A phenylalanine sits in a loop of our target, flanked by aspartates and close to a set of short strands. The target is a DUF2442 domain-containing protein from Sulfobacillus thermosulfidooxidans, and the binder is an 88-residue helical miniprotein. Every structure and binding effect described here is a computed prediction, with nothing measured.

Target sequence: MIPTVVQVYAQQNYLIVQFDDGKIVRWDASALRQIGGVFTKLQDDRVFVEELTVLNGSVAWSRDFDPDHCIDLDPLRLYTEGEIINVTKEPDSE

Starting binder: NRVKREISAVLLELAEAVAQRSPAQSALIAKLERLAGRIENRKEREILQSFLKQQRRAVKAGLANDGLVAQPVADVERMARLTLKRAQ

Predicted complex (target, then binder):
């Protein structure tokens, strides 16, 4: 099954991404913000934070929620590359 | 137009319900889905319908922390502003 993003927010240059199976990852967007081309607008912190959303299960940046006018990221890339951060202390440890 | 102004007002109610983690979220989303069907412009209707589907996924998944809750509040408020602008 391809993972589906349910929510995202920005934390400095990182994306904190929750998937529909409960996995939460921290993904470094620094390189993405420096690529240029269509990604150039992400260098503006207003765009990076304020246009950030989820469109159809994918992390995206869109002013008007229109999938035809967005930058989006492959959910599988975020799922596999991201650092898992939703580790809970198990009751039997410590 | 009148339906878009009502949608904007209900979206603001939804934003409050999301912020409060209220059980009213599902009923408000259902109301918005019914109102969205009355939008004449196909692209505007489909964007709102997809947005509401995504909000249902977030409610179903149960958002894990305050940062993840703040983002859907902001998204719903932004959708409310866009919808009101389209009504003018």
């Amino acid at each position: 099954m391809i993972p589906t993003v349910v929510q995202v927010y920005a934390q400095q240059n990182y994306l904190i991404v929750q998937f529909d199976d409960g996995k939460i990852v921290r993904w470094d967007a620094s390189a993405l913000r420096q690529i240029g081309g269509v990604f150039t607008k992400l260098q503006d912190d207003r765009v990076f934070v304020e246009e950030l959303t989820v469109l159809n299960g994918s992390v995206a940046w869109s002013r008007d929620f229109d999938p035809d006018h967005c930058i989006d990221l492959d959910p599988l890339r975020l799922y596999t590359e991201g650092e898992i951060i939703n580790v809970t202390k198990e009751p039997d440890s410590e | 137009n009148r339906v878009k102004r009502e949608i904007s007002a209900v979206l603001l109610e939804l934003a409050e319900a999301v912020a409060q983690r209220s059980p009213a979220q599902s009923a408000l989303i259902a109301k918005l889905e019914r109102l969205a069907g009355r939008i004449e412009n196909r692209k505007e209707r489909e964007i709102l319908q997809s947005f509401l589907k995504q909000q249902r996924r977030a409610v179903k998944a149960g958002l894990a922390n305050d940062g993840l809750v703040a983002q859907p509040v902001a998204d719903v408020e932004r959708m409310a502003r866009l919808t009101l602008k389209r009504a003018q």

The binder faces that phenylalanine, Phe65, and the strands with helices 3 and 4 and the loop between them. All substitutions are in the binder, and each variant is made from, and compared with, the best design so far.

## Lys85

What happens when Lys85, a helix 4 residue with no lasting hold on the target, changes to Arg?

Prediction: Computed binding is about the same, and Lys stays. Arg makes no persistent contact either, so this probably just trades one positive charge for another outside the interface.

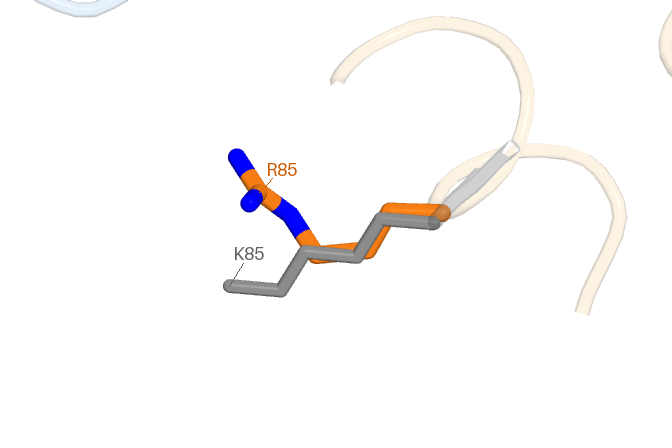
Lys85 to Arg, with the old side chain gray and the new one orange; target residues, blue in these close-ups, are too distant to appear here. The close-ups each come from a single predicted structure, whose polar contacts are dashed; the text follows the consensus of the predictions, so the two can differ.

## Phe51 and Leu82

Phe51 in helix 3 lies against target Phe65, and Leu82 in helix 4 against target Asp64 and Phe65. What about Phe51 to Gln with Leu82 to Phe?

Prediction: The variant ranks far worse and is dropped. Gln51 still meets the target's ring, while Phe82 leaves it for target Arg63 and Asp64. Thinner nonpolar cover around Phe65 is a plausible cause, though either substitution could be responsible.

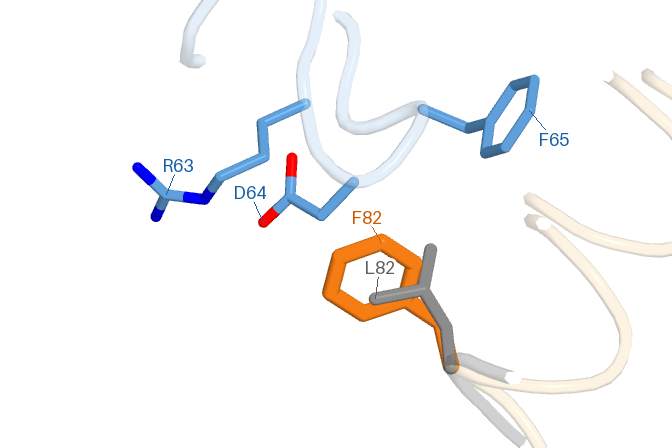
Leu82 to Phe, with target Arg63, Asp64 and Phe65.

## Phe51

What if that same neighbor of target Phe65 changes alone, Phe51 to Trp?

Prediction: The ranking hardly moves, and Phe remains. Trp keeps the contact, suggesting that either aromatic ring serves. The backbone hydrogen bonds from binder Gly62 and Ala64 to target Gln18 disappear, so their loss need not be costly.

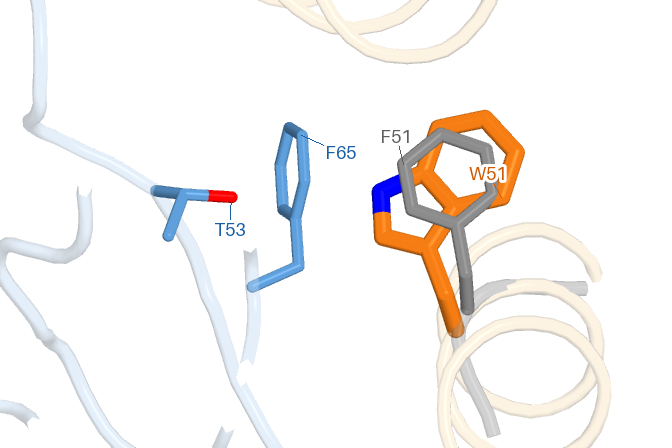
Phe51 to Trp, with target Thr53 and Phe65.

## Leu63 and Leu82

Leu63, in the binder's loop, touches target Gln7, while Leu82 meets target Asp64 and Phe65. How does Leu63 to Phe with Leu82 to Ala fare?

Prediction: The calculation disfavors the pair, and both leucines stay. Phe63 still reaches target Gln7, but Ala82 loses its hold on the target. Both replacements at 82 give up Phe65, which may matter, although neither is tested alone.

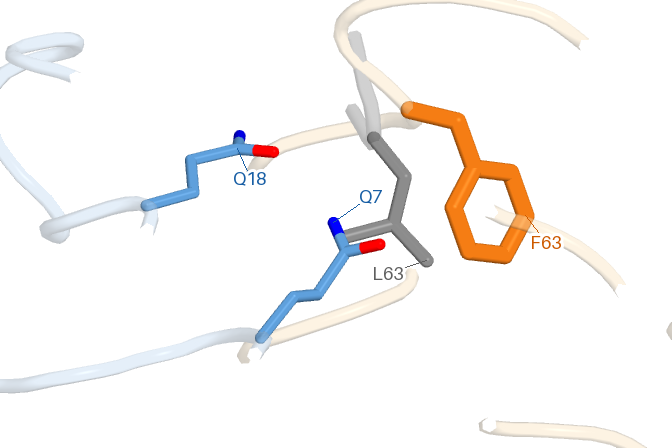
Leu63 to Phe, with target Gln7 and Gln18.

## Leu68 and Gln71

In helix 4, Leu68 rests on target Gln7, Val8, Tyr9 and Gln18. Gln71 touches target Gln7 and Val8 and hydrogen bonds to the backbone of target Leu52. What follows from Leu68 to Asn with Gln71 to Asp?

Prediction: Computed binding goes down, so neither is kept. Asn68 only grazes target Gln7, and Asp71 only brushes Val8 and Tyr9. Asn is more polar than Leu, and Asp is shorter than Gln and charged, so both probably fit these strands less well.

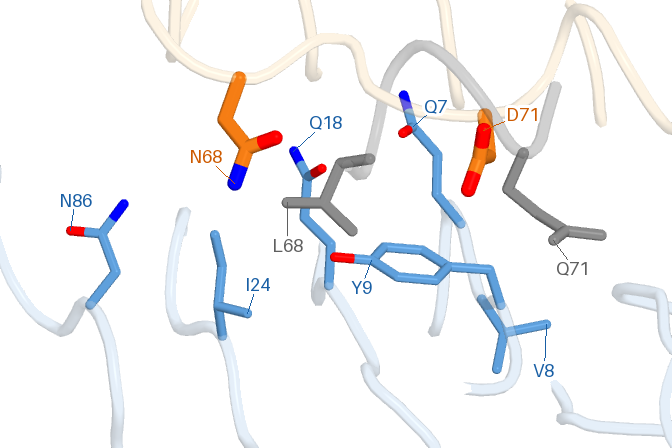
Leu68 to Asn and Gln71 to Asp, with the old binder laid onto the new pose beside target Gln7, Val8, Tyr9, Gln18, Ile24 and Asn86.

## Gln54 and Asp75

Gln54 in helix 3 hydrogen bonds to the target backbone at Val5, Val6 and Gly57, and touches Val54. Asp75 in helix 4 hydrogen bonds to target Thr53 and touches Phe65. What comes of Gln54 to Trp with Asp75 to Tyr?

Prediction: This variant ranks far worse and is set aside. Trp54 lies against target Thr4, Asn56 and Gly57, and Tyr75 against Thr53, but the hydrogen bonds from both positions are gone. Bulk seems a poor substitute for well-placed polar groups.

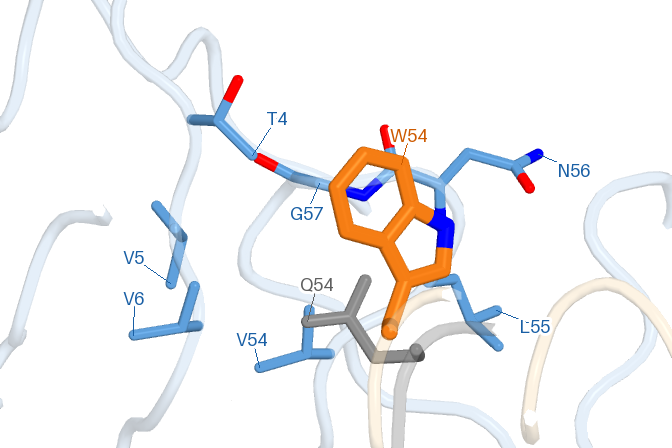
Gln54 to Trp, with target Thr4, Val5, Val6, Val54, Leu55, Asn56 and Gly57.

## Gln54 and Asp75 again

What if those residues, bonded to the target's backbone and Thr53 respectively, change as Gln54 to Met and Asp75 to Glu?

Prediction: Computed binding falls sharply, and the originals stay. Met54 touches target Val54 and Glu75 touches target Thr53, again without hydrogen bonds. Met lacks Gln's amide and Glu is longer than Asp, so similar size or charge apparently is not enough.

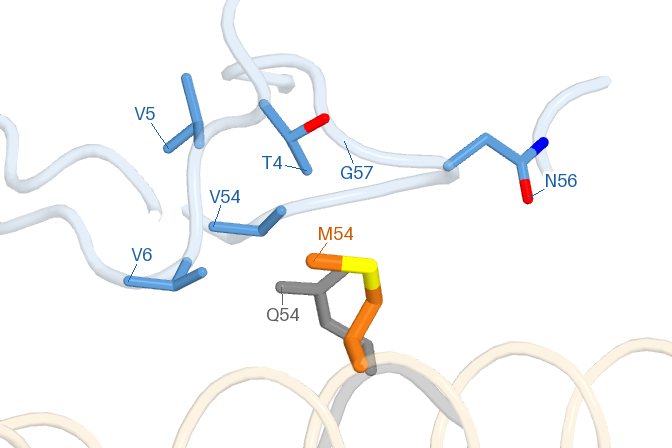
Gln54 to Met, with target Thr4, Val5, Val6, Val54, Asn56 and Gly57.

## Leu68 and Met79

Leu68 covers target Gln7, Val8, Tyr9 and Gln18, and Met79, further along helix 4, meets target Phe65. What is the effect of Leu68 to Ile with Met79 to Lys?

Prediction: The pair is strongly disfavored and discarded. The binder cannot be placed reliably, leaving no contacts to interpret. Ile branches closer to the backbone than Leu, and Lys could put a charge in a nonpolar patch, but both explanations are guesses.

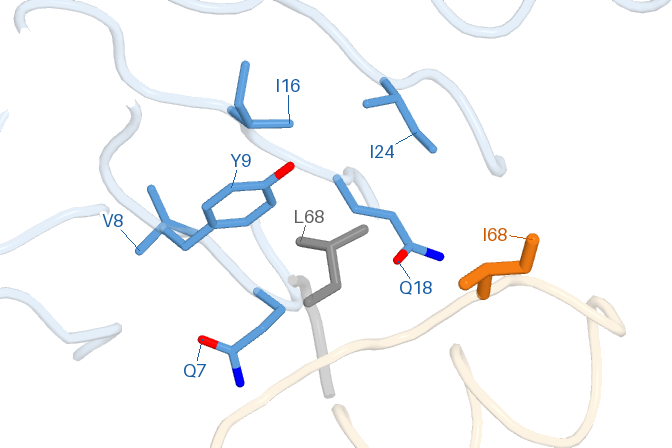
Leu68 to Ile, with the variant laid onto the earlier design's pose beside target Gln7, Val8, Tyr9, Ile16, Gln18 and Ile24.

## Ser50

Ser50 in helix 3 just brushes target Asn56. What does Ser50 to Asp do?

Prediction: The two designs rank about level, and Ser is retained. Asp's contact is equally faint, so the charge probably finds little to act on.

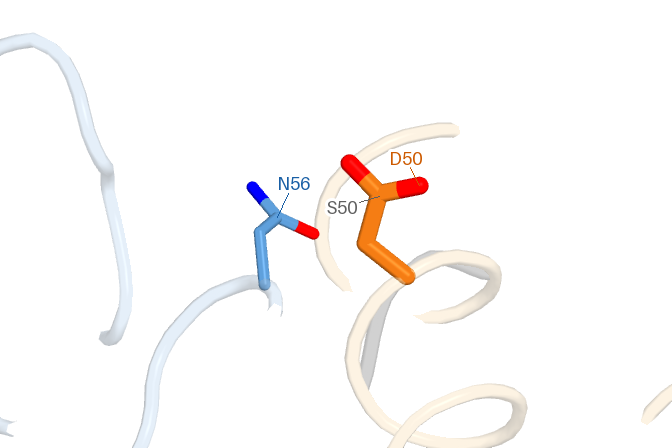
Ser50 to Asp, with target Asn56.

## Ala61 and Arg86

Ala61 in helix 3 touches target Val6, and Arg86 in helix 4 grazes target Asp64. How about Ala61 to Ile with Arg86 to Leu?

Prediction: The variant ranks worse and is not kept. Ile61 adds contact with target Asp20, while Leu86 sits clear of the target. Removing a positive charge near an acidic loop might hurt, but the contacts do not settle the cause.

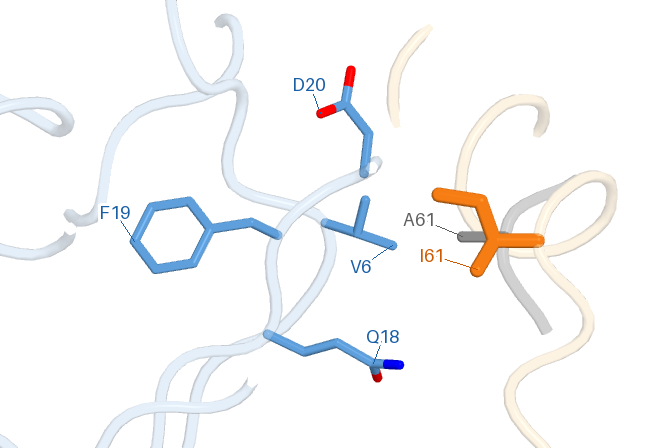
Ala61 to Ile, with target Val6, Gln18, Phe19 and Asp20.

## Asp75

Asp75 hydrogen bonds to target Thr53 and touches Phe65. What happens with Asp75 to Ala alone?

Prediction: Computed binding goes down, so Asp stays. Ala hardly reaches either residue and has no side-chain group for hydrogen bonding. This isolates a contribution from Asp75, likely involving the Thr53 bond that Tyr and Glu also fail to make.

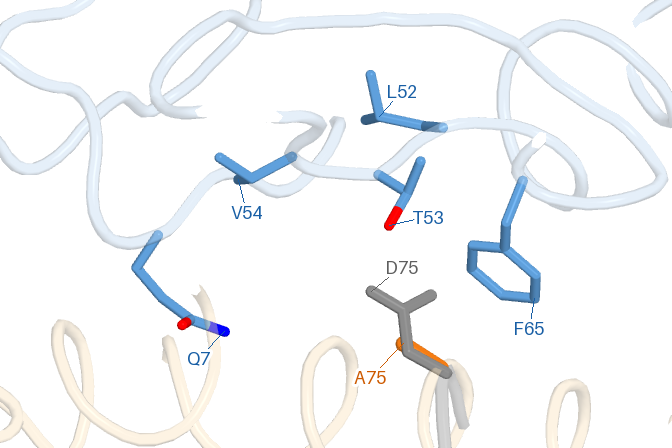
Asp75 to Ala, with target Gln7, Leu52, Thr53, Val54 and Phe65.

## Asn1 and Met79

Asn1, at the binder's tip, has no regular target partner, while Met79 lies against target Phe65. What results from Asn1 to Ser with Met79 to Tyr?

Prediction: The calculation favors this variant, which becomes the best design so far. Ser1 remains off the interface, Tyr79 meets target Phe65, and binder Asp75 now also rests against target Thr53. Ring-to-ring packing is a plausible reason, though the substitutions are not tested separately.

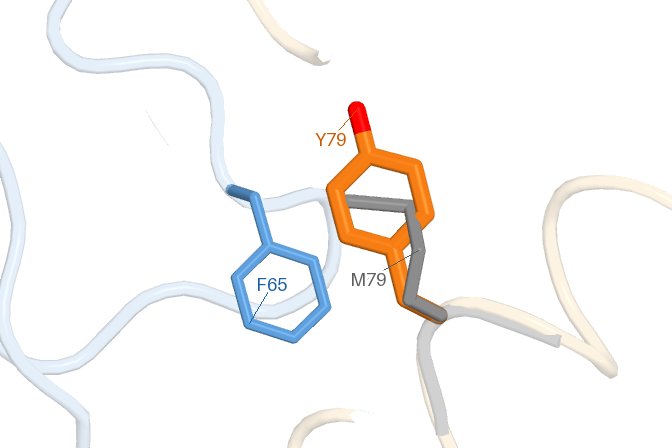
Met79 to Tyr, with target Phe65.

## Lys43

Lys43 in helix 3 forms salt bridges with target Asp66 and Asp68. What does Lys43 to Arg change?

Prediction: Computed binding is essentially unchanged, and Lys stays. Arg makes the same bridges, suggesting that either positive side chain suits these aspartates.

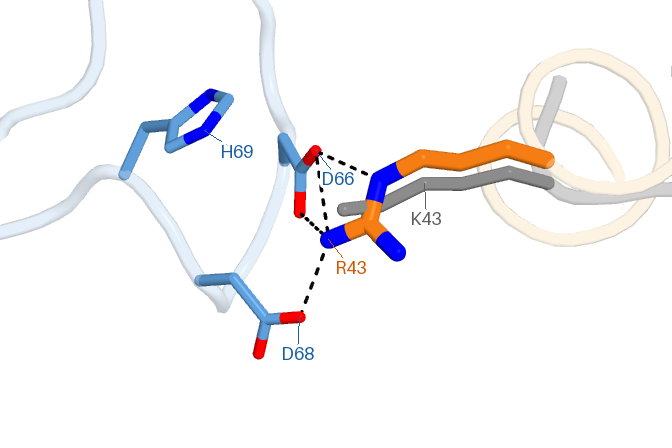
Lys43 to Arg, with target Asp66, Asp68 and His69.

## Pro72

Pro72 sits within helix 4, against target Gln7. How does Pro72 to Gly fare?

Prediction: It ranks better and is carried forward as the best design so far. Gly itself scarcely meets target Gln7, but binder Asp75 gains a hydrogen bond to that residue while leaving target Phe65, and binder Arg78 gains contact with target Glu51. Removing proline's rigid ring may let the helix settle, so that neighbors make the useful contacts.

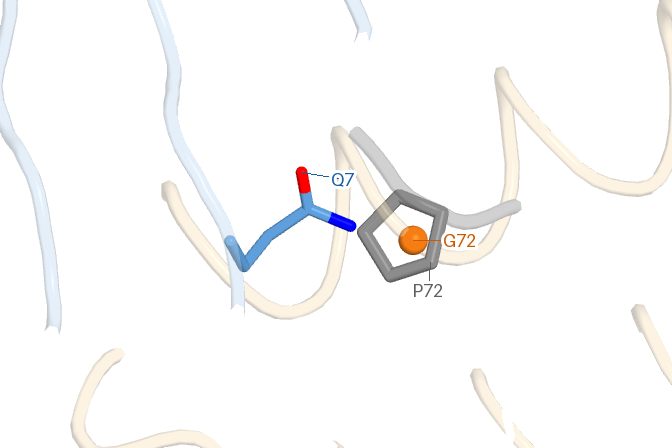
Pro72 to Gly, with target Gln7.

## Ala58

Ala58 in helix 3 lightly touches target Val6. What about Ala58 to Leu?

Prediction: The calculation has no clear preference, so Ala remains. Leu makes fuller contact with target Val6, but that extra nonpolar packing apparently adds little.

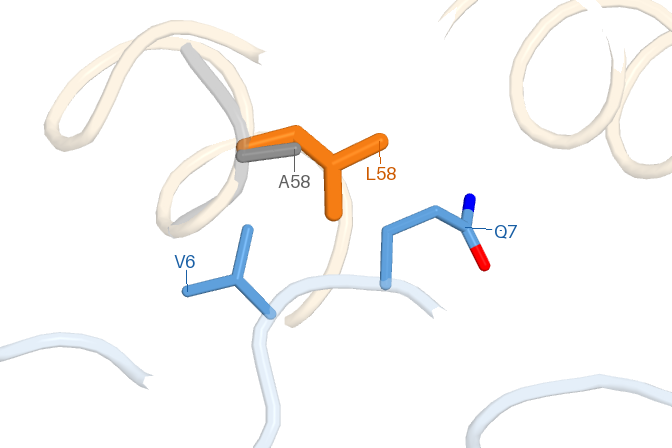
Ala58 to Leu, with target Val6 and Gln7.

## Ala61

Ala61 also touches target Val6. What does Ala61 to Arg do?

Prediction: The variant ranks about the same and is not adopted. Arg keeps target Val6, reaches Asp21 and Gly22, and hydrogen bonds to the backbone of Asp20. There seems to be room here, but the added contacts bring no clear predicted gain.

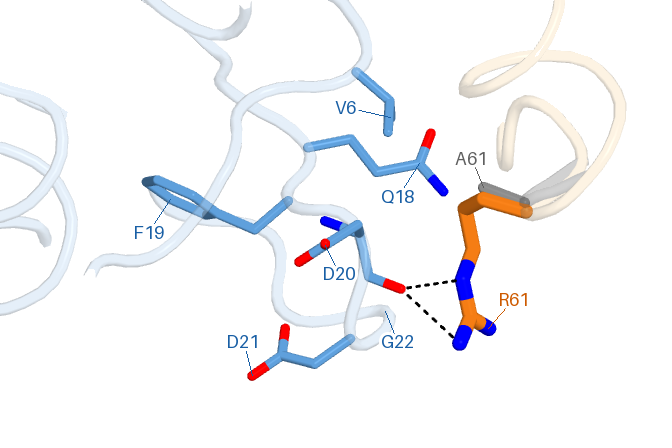
Ala61 to Arg, with target Val6, Gln18, Phe19, Asp20, Asp21 and Gly22.

## What this target wants

The best design overall carries Asn1 to Ser, Met79 to Tyr and Pro72 to Gly. It ranks far better than the start, and its interface is predicted with confidence.

Final binder: SRVKREISAVLLELAEAVAQRSPAQSALIAKLERLAGRIENRKEREILQSFLKQQRRAVKAGLANDGLVAQGVADVERYARLTLKRAQ

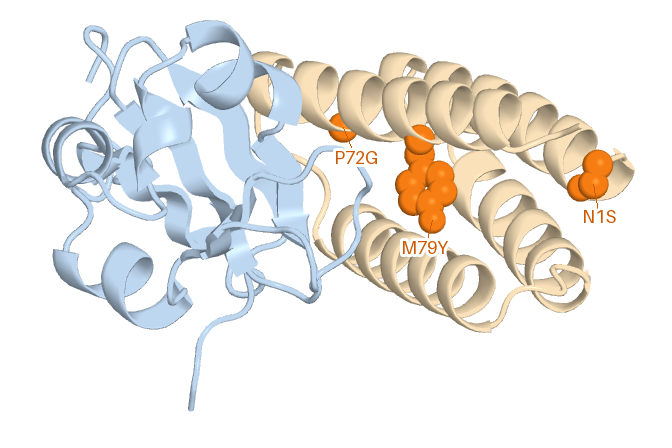
The final complex, with the target pale blue, the binder pale orange and side chains that differ from the start as orange spheres.

Around target Phe65, the predictions favor nonpolar and aromatic company: Phe or Trp at binder position 51 and Tyr at 79, alongside the untested Ile47. Binder Leu82 is best left beside target Asp64, and either Lys or Arg at 43 pairs with target Asp66 and Asp68.

Along the strands, they favor Leu68 for packing, Gln54 and Gln71 for hydrogen bonds to the target backbone, and Asp75 for bonds to target Gln7 and Thr53. Binder Arg78, never varied, also bonds to the target backbone. At 72, Gly is preferred to Pro. Of these preferences, only those at 72 and 75 rest on single substitutions.

The predictions argue against giving up the hydrogen bonds at 54 and 75, putting short polar residues at 68 and 71, or combining Ile68 with Lys79. Larger side chains at 58 and 61 add contacts without improving computed binding.